Researcher: How does the starting nanobody sit on its target, prefoldin subunit beta from a Candidatus Woesearchaeota archaeon?

Target: MEEEKIRKLQQLEHNMQTLMMQRQSFQSQLLDIESAERELEKPQKEIYKIMGTIMVSISQKDIQSELTEKREILNLRVKSIEKQESSLKQESEKIKKEVLEKLKK

Starting nanobody: QVQLVQSGGGLVQAGGSLRLSCAASVRILSKGDMGWYRQAPGKQRELVADINPLGVLAYADSGKGRFTISRDNAKNTVYLQMNRLKPEDTAVYYCHAFLDVKTIKQAWGQGTQVTVSS

This is the structural model for those sequences.
């Protein structure tokens, strides 16, 4: 019984770390988008987009539209992941309290 | 290409209930984050509820305790049960799938109107 709760805590911690890494990846992408938007405040002669292993030419208007869409989606995803992290944290704290109560005997 | 087809919605009196459905054209519901977002006139699109591949749920504070997201993998369908509806829940509700973190692969449903009269 206590071994099952300890294994559950380990799984919850793993899942929270996975979510944190996803959130950090999105937040890193948001910083890159913000940096690119600052560079596009100036006219650019040639703009390229990386697509896998190749670079493809793209107009300034088209990339600005794409960055706006990506920023919106990433902001929504970060909010969802934060709620998921909070849910796992609450479950983890509940199980920790149950384990500590058993240890008091 | 992933297509999300929504059903449900409509006009309901305050205090009533509605159930929204979102069917995927291919088997992706257990592989991606699925959820519901809404947009009221003049407002930004906001999270309502989400479920990830691990089964972890997210709910926005505005609907917490009143709304329930669920998933039926056999039918490739995600549901939003909305209870004790209020006029401020009036919005277009969108189903959303997020499939890949690195490429930002995602899909939206067509939207369904929910109108709650006082």
């Amino acid at each position: 019984m206590e071994e099952e709760k300890i294994r559950k805590l380990q799984q919850l911690e793993h899942n929270m770390q996975t979510l944190m890494m996803q959130r950090q990846s999105f937040q890193s992408q948001l910083l890159d988008i913000e940096s690119a938007e600052r560079e596009l405040e100036k006219p650019q002669k040639e703009i390229y987009k990386i697509m896998g292993t190749i670079m493809v030419s793209i107009s300034q208007k088209d990339i600005q539209s794409e960055l706006t869409e990506k920023r919106e989606i990433l902001n929504l995803r970060v909010k969802s992941i934060e709620k998921q992290e909070s849910s796992l944290k609450q479950e983890s704290e509940k199980i920790k309290k149950e384990v500590l109560e058993k240890l008091k005997k | 290409q992933v297509q999300l087809v929504q059903s449900g919605g409509g006009l309901v009196q305050a205090g009533g209930s509605l159930r929204l459905s979102c069917a995927a054209s291919v088997r992706i519901l257990s592989k991606g984050d699925m959820g519901w977002y809404r947009q009221a006139p003049g407002k930004q699109r906001e999270l309502v509820a989400d479920i990830n591949p691990l089964g972890v749920l997210a709910y926005a504070d505005s609907g917490k305790g009143r709304f329930t997201i669920s998933r039926d993998n056999a039918k490739n369908t995600v549901y939003l049960q909305m209870n004790r509806l209020k006029p401020e829940d009036t919005a277009v509700y969108y189903c959303h799938a997020f499939l890949d973190v690195k490429t930002i692969k995602q899909a939206w449903g067509q939207g369904t109107q929910v109108t709650v009269s006082s």

Modeller: It lies against the target's helices. Binder D33 and D50 form salt bridges with target R77, binder F98 packs against target F26, I73 and R77, and CDR2 gathers around target Q84. Framework residues Y37 and W108 cover target L76. Every structure and binding effect here is computed, not measured. Numbering runs sequentially along each chain, without an antibody scheme.

Researcher: What happens with G32V in CDR1, plus V101P and I104V in CDR3?

Modeller: Predicted affinity is higher, and this candidate becomes the incumbent. Position 32 has no stable target contact either way. P101 gives up target Q22 but keeps F26 and the backbone hydrogen bond to Q29, while V104 still meets target K70 and L74. Proline may steady the loop, but no replacement can be credited alone.

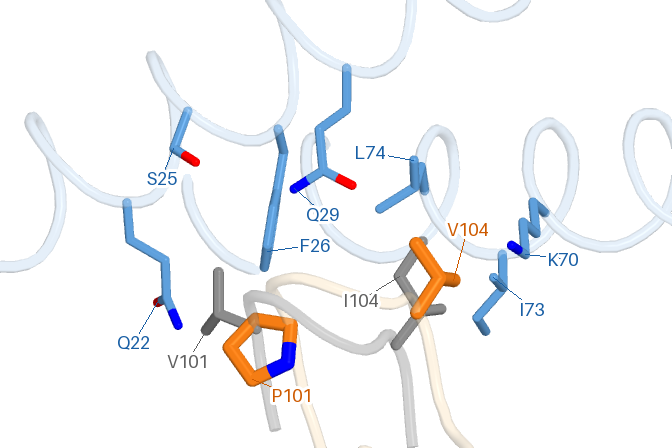
I104V and V101P near target F26, Q29, K70 and L74, with old side chains gray, new ones orange and target residues blue. Only one of the repeated predictions is pictured each time, with dashes for its possible hydrogen bonds; only those that persist from model to model count as bonds in the text.

Researcher: And T103N, in CDR3?

Modeller: It is predicted to be harmless but no improvement, so the incumbent stays. Both side chains only graze target K70, though binder F98 loses its contact with target I73.

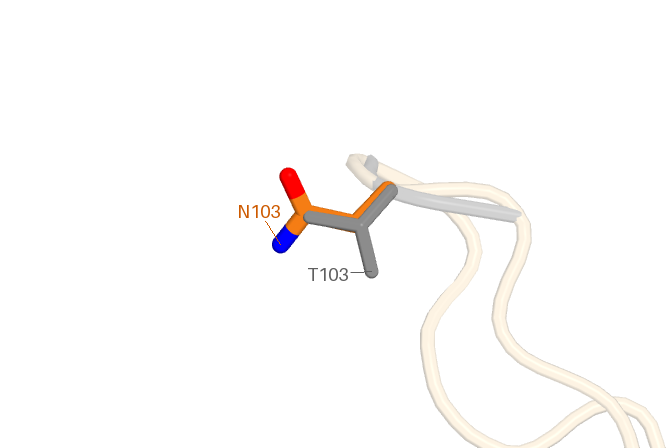
T103N, with no target residue near enough to draw.

Researcher: What about D33N in CDR1 with L57K in CDR2?

Modeller: Predicted affinity is about the same, and neither is kept. N33 trades the salt bridge with target R77 for hydrogen bonds to R77 and Q22, while binder position 57 stays peripheral. This suggests that the charge at 33 is dispensable.

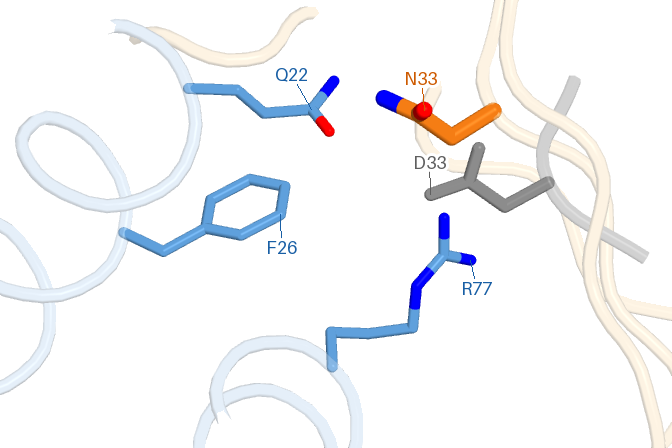
D33N beside target Q22, F26 and R77.

Researcher: How do D50G, L57T and A58T fare together in CDR2?

Modeller: The candidate underperforms in silico and is dropped. Glycine has no side chain to maintain D50's salt bridge with target R77 or its hydrogen bonds to S80 and Q84. Binder T58 keeps target Q84 but loses S80, and binder T57 remains marginal. The missing carboxylate is a plausible cause, though it is not isolated.

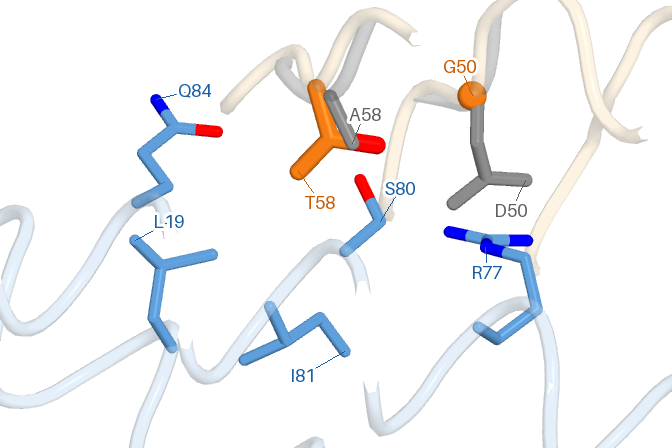
A58T and D50G near target R77, S80 and Q84, with the old binder laid onto the new pose.

Researcher: What does D33P do alone?

Modeller: It is expected to enhance affinity and joins the incumbent. Proline rests against target R77 without the salt bridge. Elsewhere, binder N52 gains a hydrogen bond to target Q84, and binder A58 gains contact with target K83. Proline's restricted backbone may help seat the neighbouring CDR2.

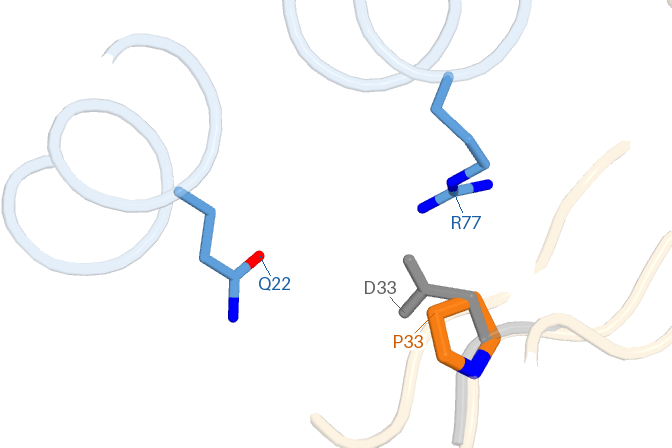
D33P beside target Q22 and R77.

Researcher: What about L54S in CDR2, with T103V and V104W in CDR3?

Modeller: Predicted binding is essentially unchanged, so the incumbent stands. Tryptophan reaches target D32, I33 and L67, keeping K70 but leaving L74. Binder S54 loses target N15, and binder V103 stays marginal. The pose shifts, and binder D50 and N52 lose their hydrogen bonds to target Q84, so gains and losses may cancel.

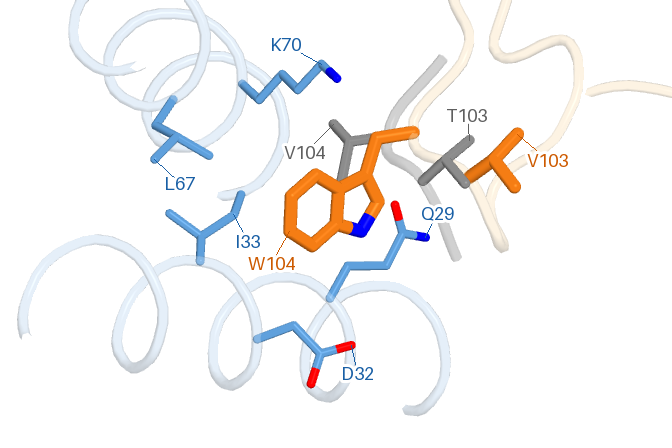
V104W and T103V near target D32, I33, L67 and K70, with the old binder laid onto the new pose.

Researcher: And D50W by itself?

Modeller: It is predicted to bind far worse. No reliable pose emerges, so the new contacts are unknown. A bulky aromatic ring presumably suits the polar site at target R77, S80 and Q84 much less well than a small carboxylate.

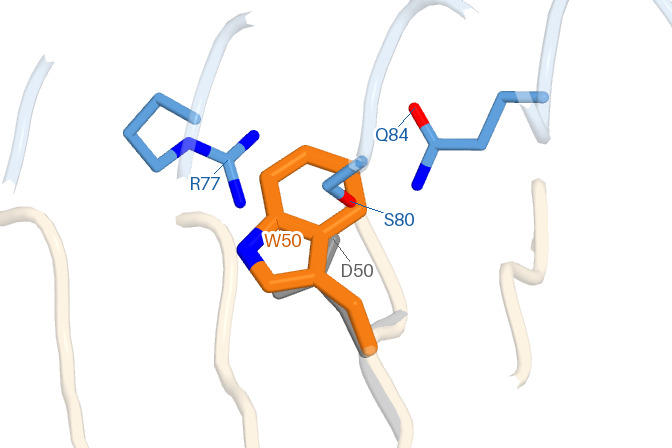
D50W overlaid on the earlier pose, near target R77, S80 and Q84.

Researcher: What comes of D50H and Y59E in CDR2, with T103K?

Modeller: Predicted affinity is much lower, and the binder cannot be placed with confidence. Y59 and T103 only brush the target in the incumbent, so suspicion falls on position 50, where histidine cannot supply a negative charge for target R77.

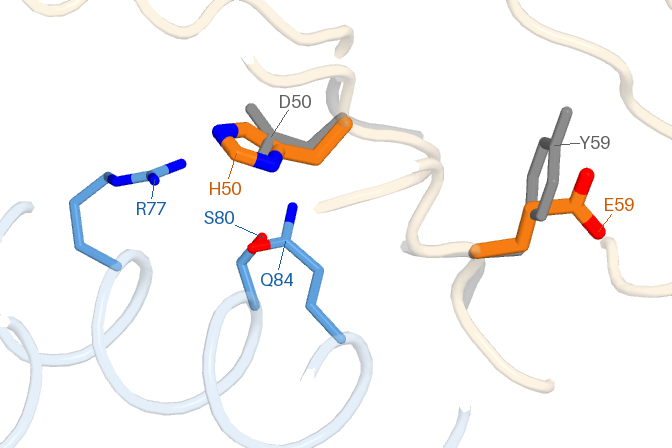
D50H and Y59E overlaid on the earlier pose, near target R77, S80 and Q84.

Researcher: How about D50L, A58G and F98Q?

Modeller: This candidate underperforms badly in silico, leaving no dependable pose. It removes the acid facing target R77, the methyl against target S80, K83 and Q84, and the ring against target F26 and R77. Any of these losses could matter.

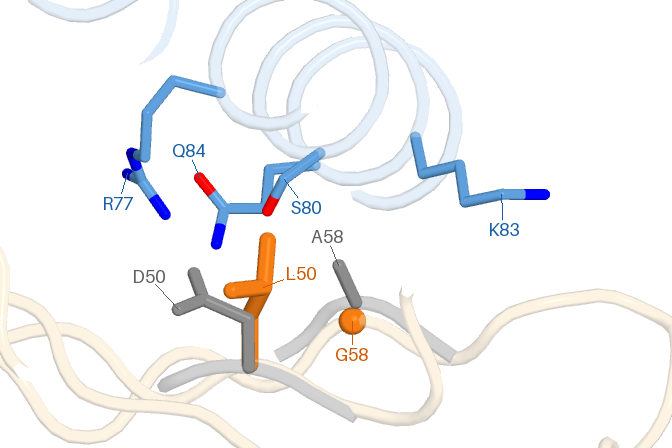
D50L and A58G overlaid on the earlier pose, near target R77, S80, K83 and Q84.

Researcher: What follows from S30G in CDR1 and Q106S in CDR3?

Modeller: The pair is predicted to be helpful, and both are carried forward. Position 30 makes no lasting contact before or after, and S106 largely withdraws from target I73, which binder V104 now meets. Target S80 takes its hydrogen bond from binder Y37 in place of D50. The smaller residues may let the interface settle differently, but their contributions cannot be separated.

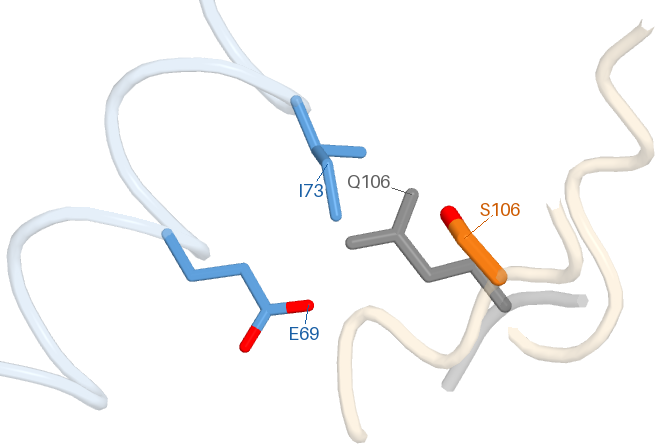
Q106S beside target E69 and I73.

Researcher: And V56I, in CDR2?

Modeller: It ties with the incumbent in silico, so valine stays. Isoleucine keeps the packing with target Q84 and L88 and the backbone hydrogen bond to Q84. It also reaches target N15, but binder L54 loses that contact and binder N52 loses its hydrogen bond to target Q84, which looks like an even trade.

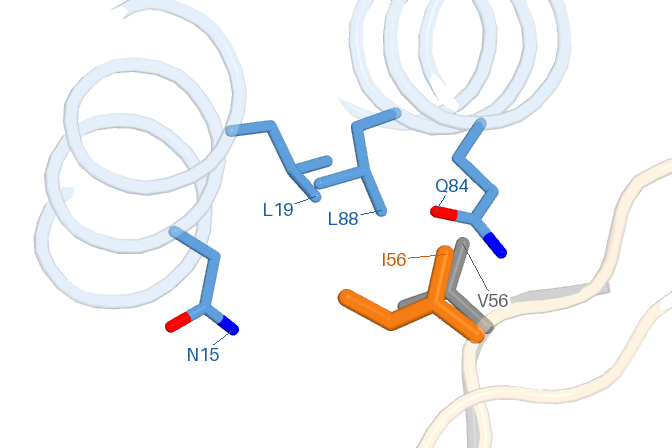
V56I among target N15, L19, Q84 and L88.

Researcher: What about A58L with S106D?

Modeller: They are expected to reduce affinity sharply, and no trustworthy pose remains. Alanine fits against target S80, K83 and Q84, where leucine may be too large. Aspartate also puts a charge near hydrophobic target I73, so either could be responsible.

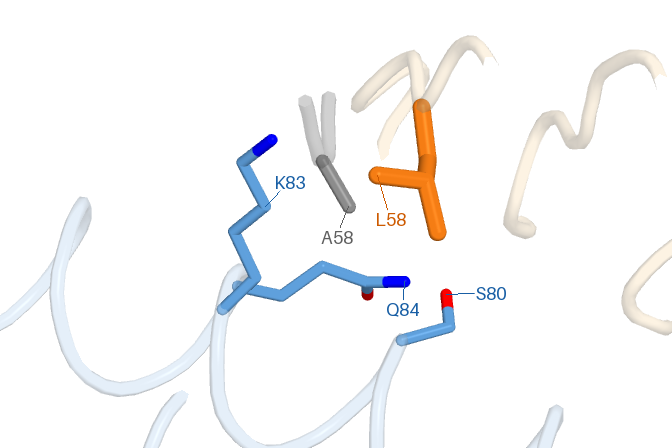
A58L beside target S80, K83 and Q84.

Researcher: How does L57I compare?

Modeller: It is predicted to be neutral and is not adopted. Both isomers only skim target Q84 and S87, so their shape probably matters little.

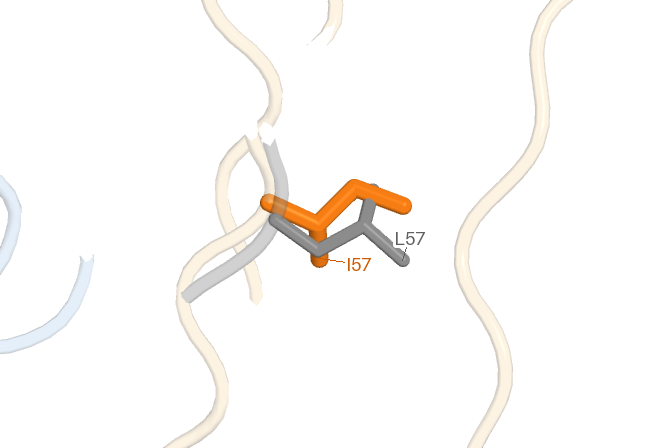
L57I, with no target residue close enough to show.

Researcher: What happens with P33S, L54Y and A58R?

Modeller: Predicted affinity is far lower, with no credible pose to inspect. The old residues meet target R77, N15 and the S80, K83 and Q84 patch, respectively. Arginine might crowd that patch and repel target K83, while serine gives up proline's rigidity, but neither explanation is isolated.

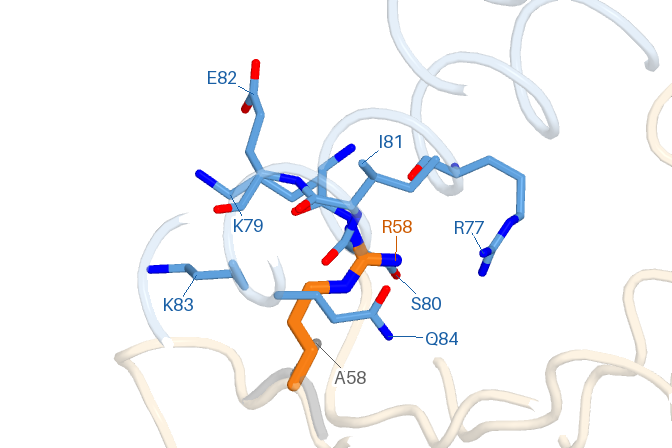
A58R overlaid on the earlier pose, near target S80, K83 and Q84.

Researcher: And P33N, with K102T in CDR3?

Modeller: This candidate is predicted to bind worse. N33 keeps the packing with target R77 and adds a hydrogen bond, while position 102 hardly reaches target Q29 either way. However, binder Y37 and N52 lose their hydrogen bonds to target S80 and Q84. That fits the idea that proline helps through the surrounding geometry.

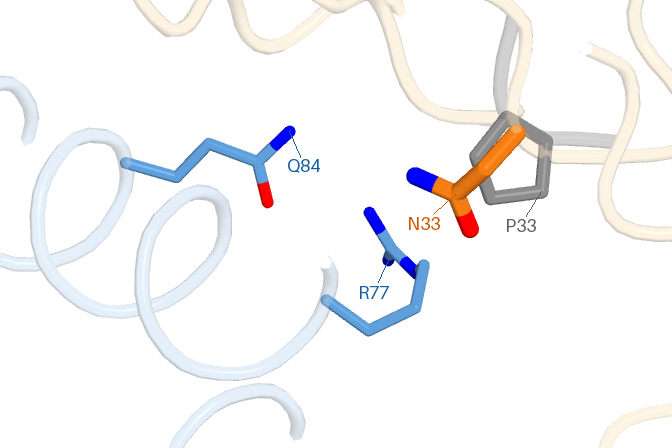
P33N near target R77 and Q84.

Researcher: What do D50E, L54M and F98W do?

Modeller: Together they are predicted to be harmful. E50 hydrogen-bonds to target S80 and Q84 but loses the R77 salt bridge despite keeping the charge, suggesting that length matters too. Binder W98 exchanges target F26 for L76, and binder M54 adds target L19 to N15. The blame cannot be divided among them.

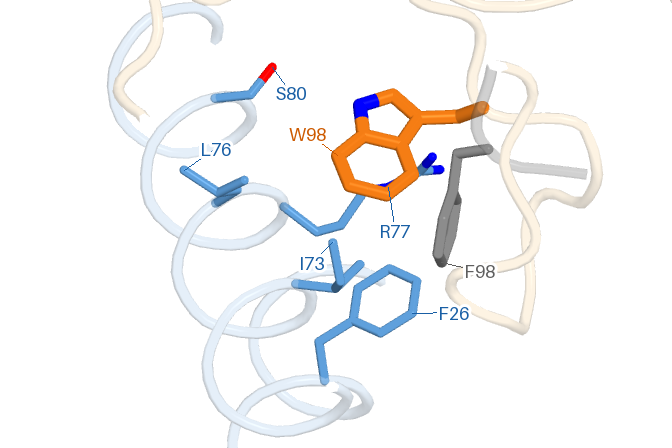
F98W among target F26, I73, L76 and R77.

Researcher: How about V56A with S106P?

Modeller: Predicted affinity is much lower. A56 retains valine's contacts with target Q84 and L88, and P106 packs against target I73. Binder R45 loses a salt bridge to target E72, and binder N52 its hydrogen bond to target Q84, but the contacts do not readily explain so large a drop.

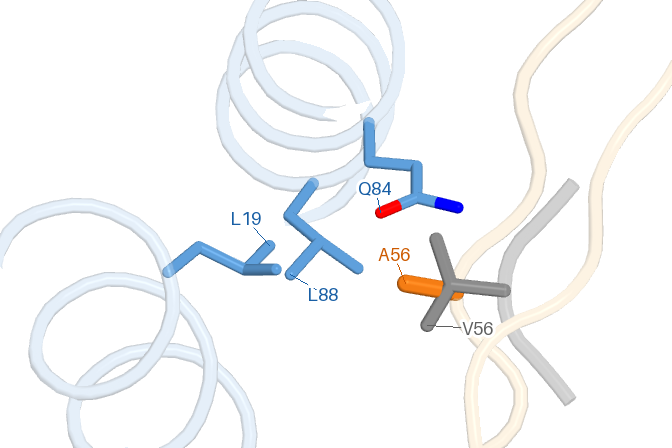
V56A near target L19, Q84 and L88.

Researcher: What about P33E together with D50W?

Modeller: The pair underperforms severely in silico. E33 adds a salt bridge to target R77, while W50 loses one, packing against target S80 and Q84 and hydrogen-bonding to S80 instead of Q84. An acid at 33 apparently cannot make up for tryptophan at 50.

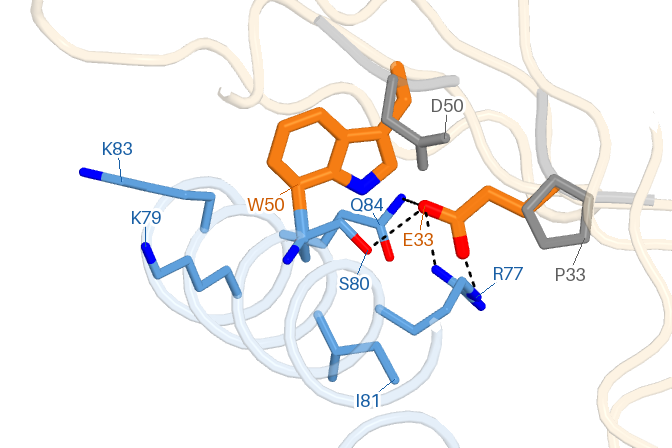
D50W and P33E near target R77, S80 and Q84.

Researcher: And F98W with S106E?

Modeller: The candidate is predicted to bind far worse, and its placement is uncertain. Tryptophan may fit poorly where phenylalanine meets target F26, I73 and R77, and glutamate may be unwelcome beside target I73. Both are inferences.

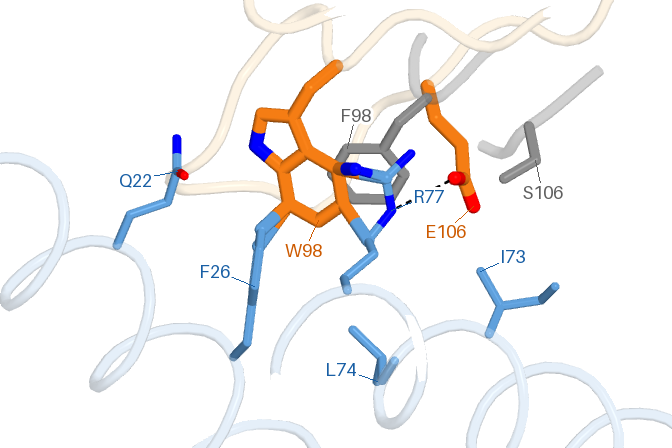
F98W and S106E near target F26, I73, L74 and R77.

Researcher: Which design is best overall?

Modeller: The incumbent carrying S30G, G32V, D33P, V101P, I104V and Q106S. It is predicted to bind far better than the start, with a confidently modelled interface.

Final nanobody: QVQLVQSGGGLVQAGGSLRLSCAASVRILGKVPMGWYRQAPGKQRELVADINPLGVLAYADSGKGRFTISRDNAKNTVYLQMNRLKPEDTAVYYCHAFLDPKTVKSAWGQGTQVTVSS

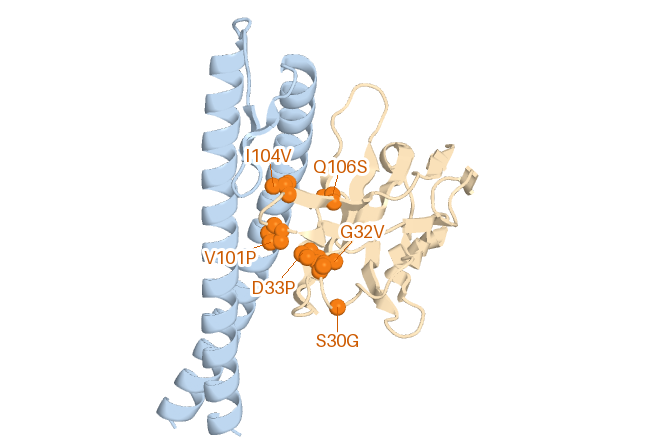
The final complex, with the target pale blue, the binder pale orange and side chains that differ from the start as orange spheres.

Researcher: What does this target want from a binder?

Modeller: The predictions favor a short acid at binder position 50, pairing with target R77 and hydrogen-bonding to Q84 alongside binder N52. They favor proline at 33, the only replacement shown to help alone, and phenylalanine at 98 against target F26, I73 and R77.

Around that centre they favor compact nonpolar residues: alanine at 58, valine or isoleucine at 56 against target L88, and P101 and V104 in CDR3. The framework contributes too, with Y37 and W108 on target L76, and R45 and D61 forming salt bridges to target E72 and K83.

They argue against replacing D50. Bulk at 58, tryptophan at 98, and an acid or proline in place of serine at 106 also look unfavorable, though these appear only alongside other replacements. Positions 57 and 103 offer little, and extra contacts seem not to raise predicted affinity when they come at the cost of the network around target R77, S80 and Q84.